The target is a Clp R domain-containing protein from an unclassified Symploca, possibly just one domain of it: MFELFTEEAVEVVILAREESRDLDYYVVSPELLLLGLIRQGKGCVAKVFASQGINLESARFEVKYISRSSKLYNQETPFTPNAKKALMLSLQEADKRGEKFITAKHILLALIRQKDKKVISVLKNLGIEPEKLLTQLLQTDHSSNS

The starting design is a 73-residue minibinder: MSEKELIIAAFALFLHYFLNGKLSDKDILEIVREFEEAFEKNGIDPEELRKAYKYFMKFFLKDDEDYFEEEDQ

A model of the two together, with the target as the first chain:
Amino acid sequence: MFELFTEEAVEVVILAREESRDLDYYVVSPELLLLGLIRQGKGCVAKVFASQGINLESARFEVKYISRSSKLYNQETPFTPNAKKALMLSLQEADKRGEKFITAKHILLALIRQKDKKVISVLKNLGIEPEKLLTQLLQTDHSSNS
Amino acid sequence: MSEKELIIAAFALFLHYFLNGKLSDKDILEIVREFEEAFEKNGIDPEELRKAYKYFMKFFLKDDEDYFEEEDQ
């Protein structure tokens, strides 16, 4: 074992950075991490999103709607304090489950449980109840064995 | 400084630059791969890496909290 994050979890972060730049936002906030998760489209997280009817273009619209275009600086995409908290909480989610790696699932669990105002607003604007999403995500703890 | 300590210090520096947006996407992916090789070659186990991540992330969060009170969303 030699990675802290799975390849999929690293990819989520890279995609969140790309979404931030594509939206002219230039920070990685919790709602951008959510976009990264949706855009990545892999694993149990993607299956849960699909079951909820989540669409990337609709999610981009909702994130853009609540975000303000910065136009400040276009090369650096630092993490906001709340996004750093989400990454730290992702480790706690892995620890609680006795799992060695921080996965995309742990990132999503952290985002929902953090109850960040903008993440919650995006989900509700998409017609998604955060607690229902959480319940489905937790059901994947058992799901792939049979 | 031992090689393990140097690699952990380099990892902390990477986290700092990464979190502050100082690295390109390509550099992030290359550095992650290079750390994988370095950890394996030098016998750094996952538990040492988790401790380092936890320690430095808490450190970085504490720094941000000094200014967090302004808004609270």

The site spans two helical stretches of the target and the loops nearby. Binder helix 2 lies along the target's I14, R17 and R21 and reaches its N-terminus. Helix 3 covers a largely hydrophobic patch of target L4, F5, M88 and L91, bordered by K84 and D95. Helix 1 meets target V13 and F79, and helix 4 touches target P81. All structures and effects on binding here are a model's predictions, plausible but unmeasured.

## Mutant 1: helices 2 and 3

D25E, R50Q, Y53N and L61F together rank far lower than the start, which remains the running best. The model cannot place this mutant reliably, so only the old contacts guide us. Binder D25 pairs with target R17 and R21, R50 with target D95, Y53 fills the patch around target L4, F5 and L91, and L61 lies against target K84, K85 and M88. Losing both a charge and a large ring is plausibly costly, but the changes cannot be separated.

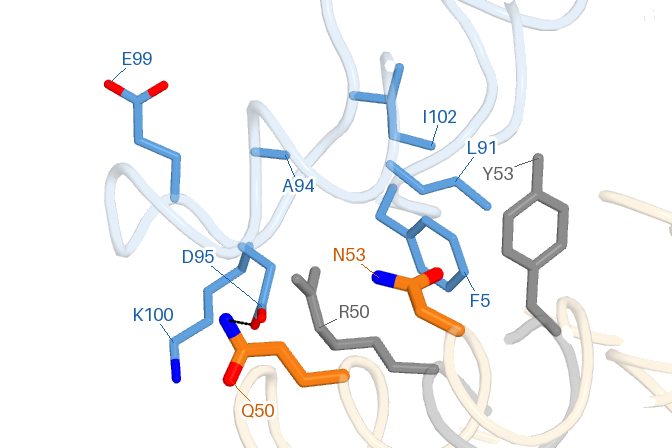
R50Q and Y53N, with old side chains in gray, new ones in orange, and target residues including F5, L91 and D95 in blue. Only one of the repeated predictions is pictured each time, with dashes for its possible hydrogen bonds; the text goes by what most predictions agree on, which may be fewer bonds.

## Mutant 2: helix 3 and the C-terminus

With L49Q and Q73M, predicted binding is essentially unchanged, and neither is kept. Binder L49 rests against target L4, whereas glutamine only grazes E3 and L4. Position 73 makes no lasting contact either way. The leucine contact seems dispensable, or is offset by small gains nearby, such as binder R50 reaching target L4.

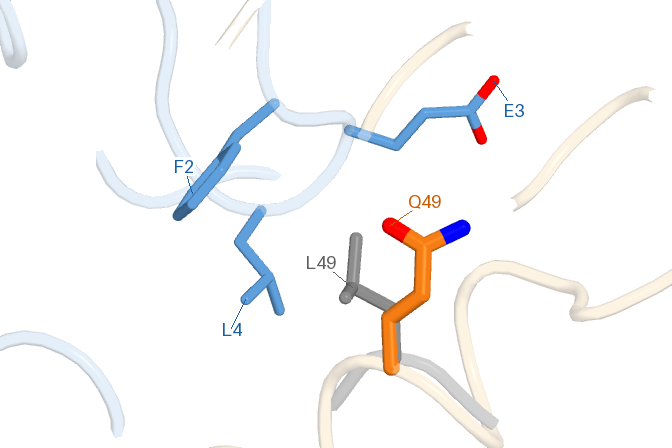
L49Q beside target F2, E3 and L4.

## Mutant 3: position 54

K54W is favored by the calculation and becomes the running best. In helix 3, the lysine touches target L91 and forms a salt bridge with D95. Tryptophan gives up that bridge but covers both M88 and L91, and binder M57 now reaches target L87. Burying this hydrophobic surface appears to be worth more than the ion pair.

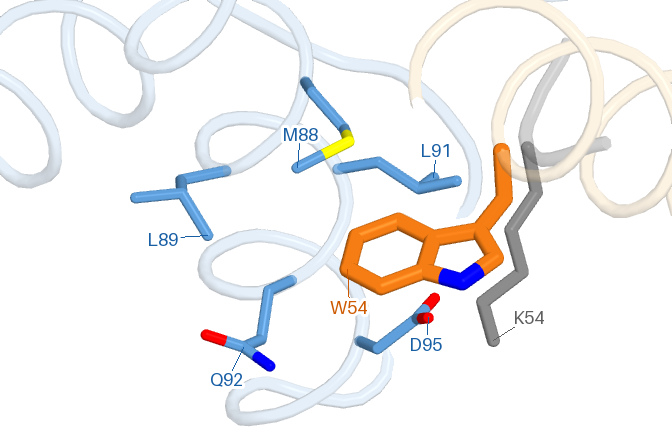
K54W with target M88, L91, Q92 and D95.

## Mutant 4: helices 2 and 4

L29M, V32H, E40V and E71Y outperform the running best in silico, and all are carried forward. In helix 2, L29 only brushes the target, while the longer methionine lies across its E7, V10, E11 and I14. H32 trades target F2 for F5 and V10, and V40 finds target M1.

In helix 4, Y71 engages where the glutamate did not, resting against target Y25 and V27, with hydrogen bonds to S70 and, through its backbone, K118. Binder R33 also gains a salt bridge to target E7. The broader interface probably explains the gain, though no single change can claim it.

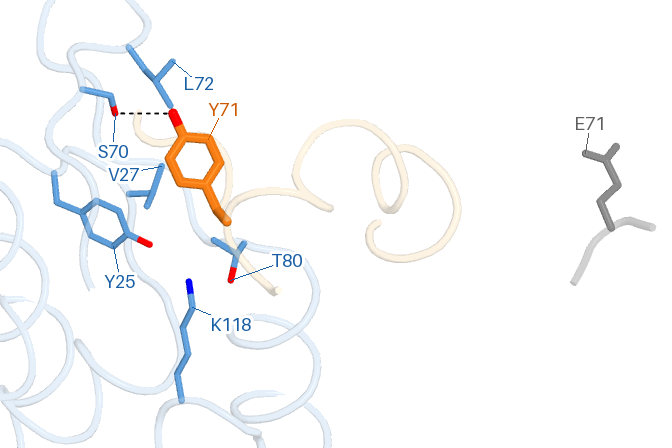
E71Y with target Y25, V27, S70 and K118, the old binder laid onto the new pose.

## Mutant 5: positions 11 and 58

Combining F11Y with K58P greatly reduces predicted binding, so both are dropped. The local contacts offer little explanation: either ring at 11 touches target L4, and proline sits against target M88, which the lysine skims. Proline may disrupt helix 3, since it cannot donate a backbone hydrogen bond, but the added hydroxyl at 11 could also contribute.

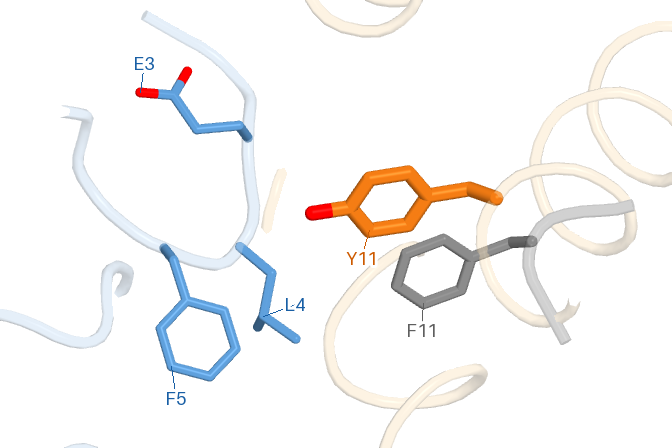
F11Y near target E3, L4 and F5.

## Mutant 6: positions 28 and 50

The I28V and R50K mutant scores far below the running best and is set aside. Binder I28 fits against target I14 and R17, while the shorter valine hardly reaches I14. K50 keeps contact with target L91, pairs with D95, and hydrogen-bonds to the backbone of E99 instead of K100. Binder M29 and H32 also lose contacts, suggesting that helix 2 is less well seated.

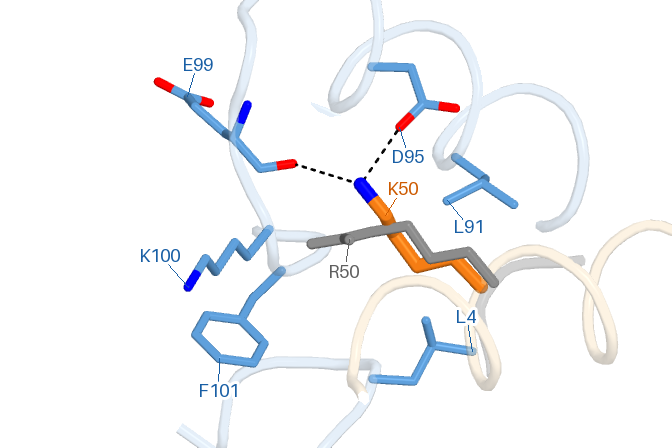
R50K with target L91, D95, E99 and K100.

## Mutant 7: positions 46 and 71

P46G with Y71V is strongly disfavored, leaving the running best in place. Valine at 71 loses the tyrosine's contacts with target Y25, V27, S70 and K118, and binder K22 loses its salt bridge to target E76. Position 46 contributes little direct contact, though glycine could loosen helix 3. The missing ring is the likelier cause, but it is not isolated.

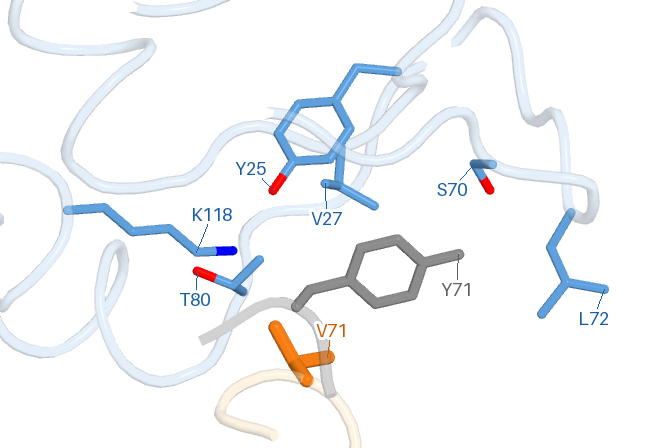
Y71V with target Y25, V27, S70 and K118.

## Mutant 8: position 67

Y67R ranks level with the running best and is not kept. This helix 4 tyrosine only grazes target Y73, and arginine finds no regular partner, so there seems to be little at stake here.

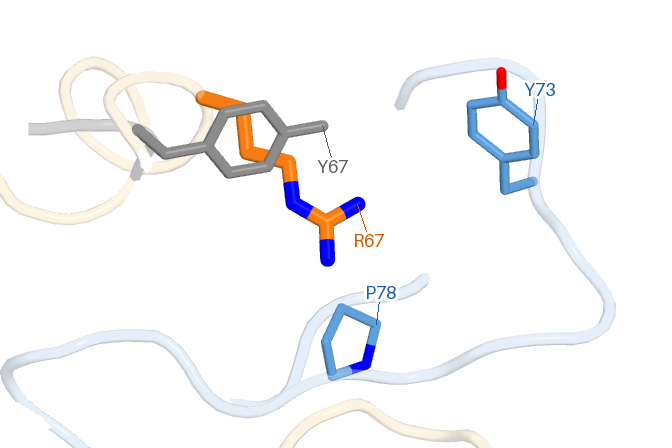
Y67R near target Y73 and P78.

## Mutant 9: positions 36 and 53

Predicted binding is improved by E36V and Y53F, which give the new running best. Binder E36 sits close to target E3, and valine keeps that contact without the charge repulsion. F53 stays against target L4, F5 and L91 but gives up the tyrosine's contact with M88 and its hydrogen bond to the L87 backbone. That bond is apparently expendable, although either change could supply the gain.

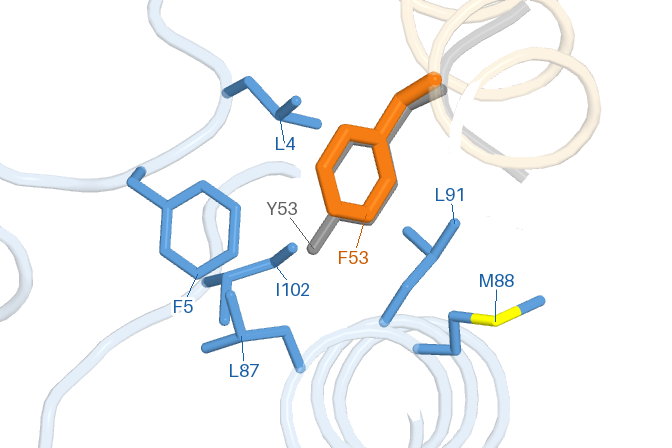
Y53F among target L4, F5, L87, M88 and L91.

## Mutant 10: a loop and helices 2 to 4

G21H, V36I, R50Y and F68W underperform by a wide margin in silico and are discarded. No dependable pose emerges. In the running best, binder G21 passes near target R17 and E76 to P78, V36 touches target E3, and F68 lies against target P78, T80 and P81. Larger side chains may crowd these spots, and tyrosine at 50 cannot form a salt bridge with target D95.

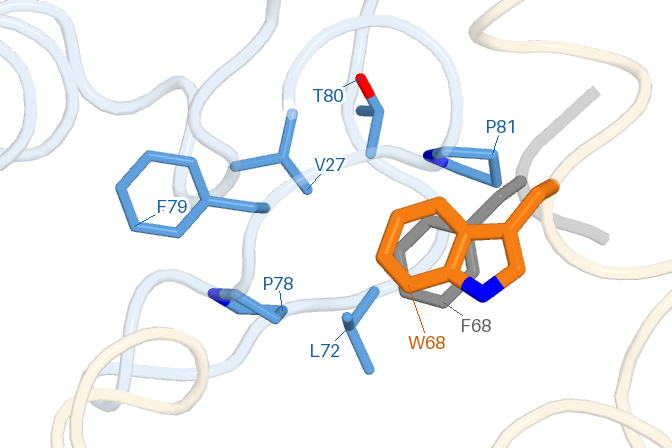
F68W beside target P78, T80 and P81.

## Mutant 11: helices 1 to 3

The calculation strongly disfavors N20Q, V36Y, F39M and L61I, and none is retained. Position 20 stays marginal, Y36 and M39 both touch target E3, and I61 exchanges target P81 for M88 while keeping K84 and K85. Binder R33 loses its contact with target E7. These modest shifts do not explain so large a drop.

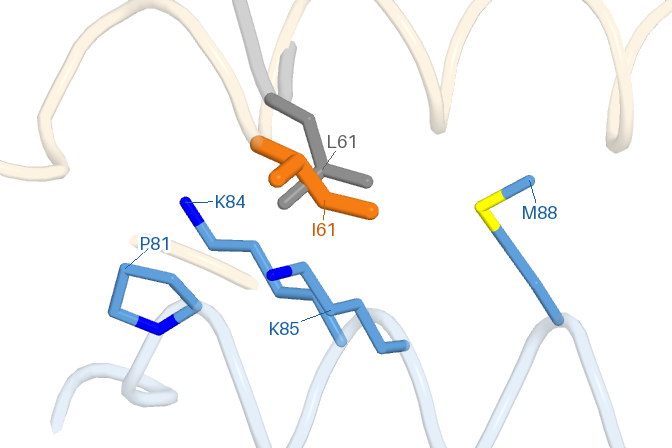
L61I with target P81, K84, K85 and M88.

## Mutant 12: position 50

R50K alone leaves predicted binding about the same, so arginine stays. Lysine preserves the contact with target L91 and the salt bridge to D95, while its hydrogen bond moves from the backbone of K100 to that of E99. Either long, positive side chain seems to serve. This points to I28V as the problem in mutant 6, although the background has since changed.

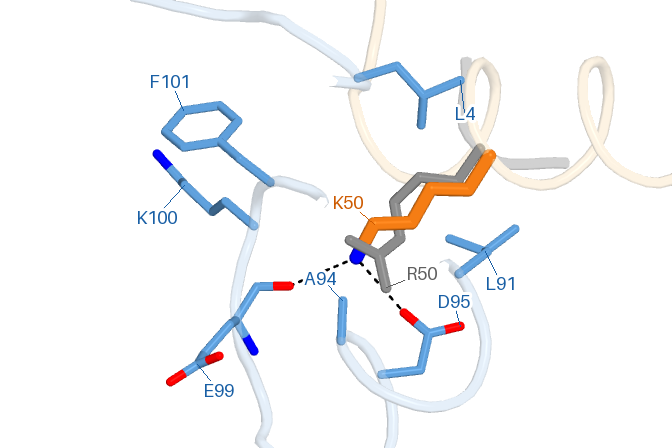
R50K with target L91, D95, E99 and K100.

## Mutant 13: position 62

K62E scores on a par with the running best and is not adopted. Neither side chain at this helix 3 position engages the target consistently, which probably explains why reversing the charge matters so little.

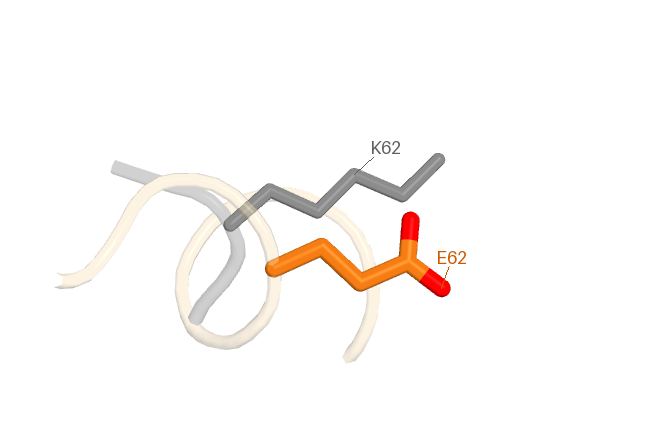
K62E, with no target residue close enough to be drawn.

## Mutant 14: positions 50 and 61

For R50Q with L61F, predicted binding is sharply reduced, and the running best stands. Q50 still touches target L91 and hydrogen-bonds to the K100 backbone, but loses the salt bridge to D95. F61 retains target K84 while losing P81 and K85. Binder M57 and K58 also lose contact with target L87 and M88, respectively. Lost charge, a poorly fitting ring, or both may unsettle helix 3.

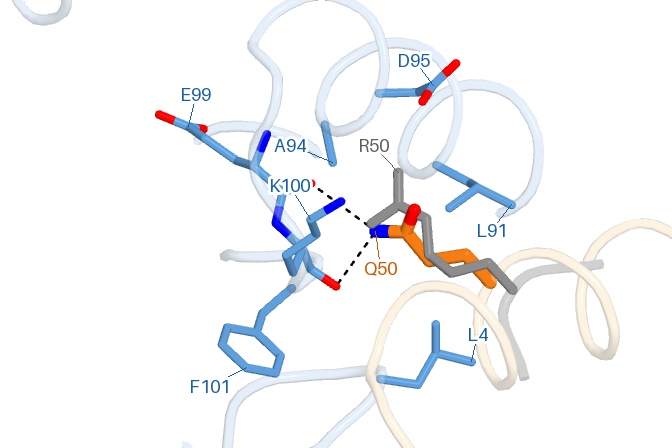
R50Q with target L91, D95 and K100.

## Mutant 15: positions 22, 23, 50 and 73

K22S, L23F, R50D and Q73M rank far lower and are not carried forward. In the binder's loop, S22 loses the lysine's salt bridge to target E76, while F23 keeps the backbone hydrogen bond to target R17. D50 puts a negative charge beside target D95, turning attraction into repulsion. Position 73 remains peripheral. The charge changes are the natural suspects, though their shares are unknown.

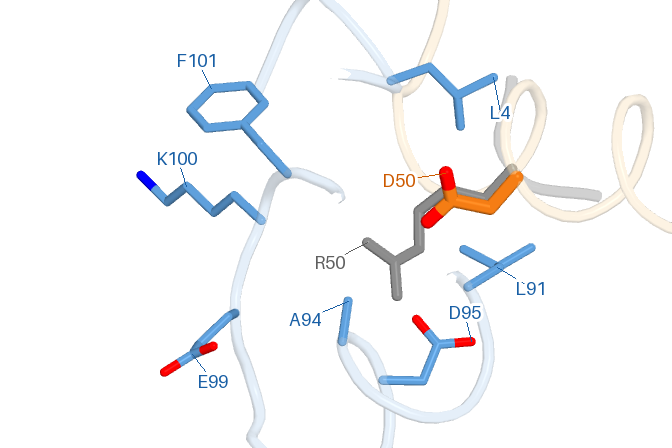
R50D with target L91, D95 and K100.

## Mutant 16: helices 1, 2 and 4

With F18L, N20D, D25F and D72L, the design scores far below the running best, and the changes are dropped. Its placement on the target is too uncertain to read. Beforehand, binder F18 lies against target V13 and F79, D25 pairs with target R17 and R21, and D72 hydrogen-bonds to target T80 and N82, while N20 contributes little. Hydrophobic replacements cannot reproduce the aspartates' side-chain bonds, which may account for much of the loss.

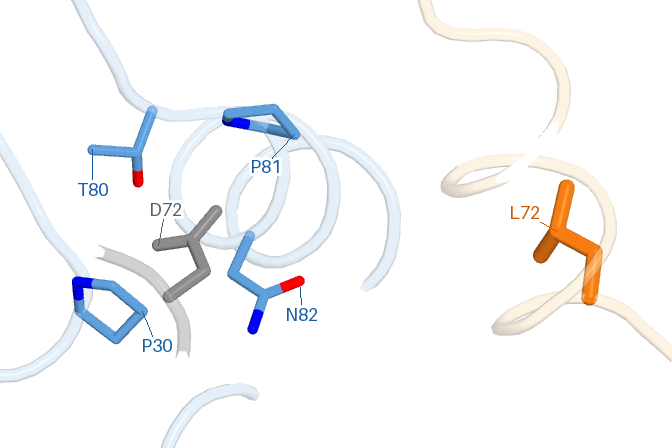
D72L near target T80, P81 and N82, the mutant laid onto the earlier design's pose.

## What the predictions favor

The overall best is mutant 9, which carries L29M, V32H, E36V, E40V, Y53F, K54W and E71Y. It ranks far higher than the start and has a confidently predicted interface.

Its sequence is: MSEKELIIAAFALFLHYFLNGKLSDKDIMEIHREFVEAFVKNGIDPEELRKAFWYFMKFFLKDDEDYFEEYDQ

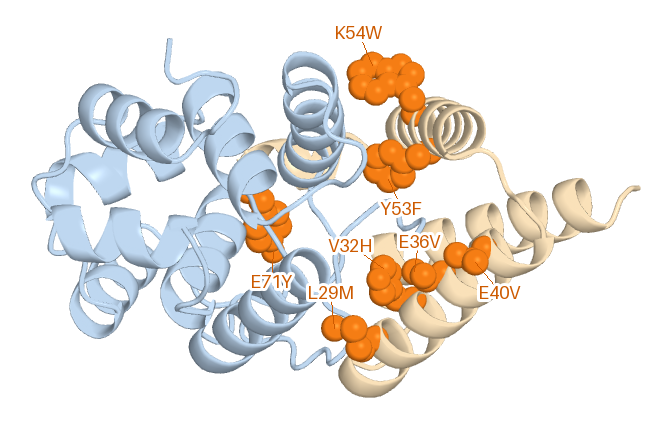
The final complex, with the target in pale blue, the binder in pale orange, and side chains that differ from the start as orange spheres.

The predictions favor a broad hydrophobic face on helix 3, with binder F53, W54, M57 and L61 covering the target from L4 and F5 across L91 and M88 to P81. Tryptophan at 54 is the one gain traced to a single change. On helix 2, they favor isoleucine at 28 and methionine at 29 against target I14, histidine at 32 by target V10, and small uncharged residues at 36 and 40 along the target's N-terminus. Aromatic F18, F68 and Y71 extend the interface toward target F79, P81 and Y25.

Around these, the favored design matches the target's polar groups: arginine or lysine at binder 50 for target D95, K22 for target E76, D25 for target R17 and R21, D64 for target K84, and D72 for target T80 and N82. Binder positions 49, 62, 67 and 73 look tolerant.

Mostly on the evidence of combined changes, the predictions argue against acids facing target E3 or D95, removing matched charges, shrinking binder 28, 53 or 71, replacing L61 with phenylalanine or isoleucine, and putting proline inside helix 3.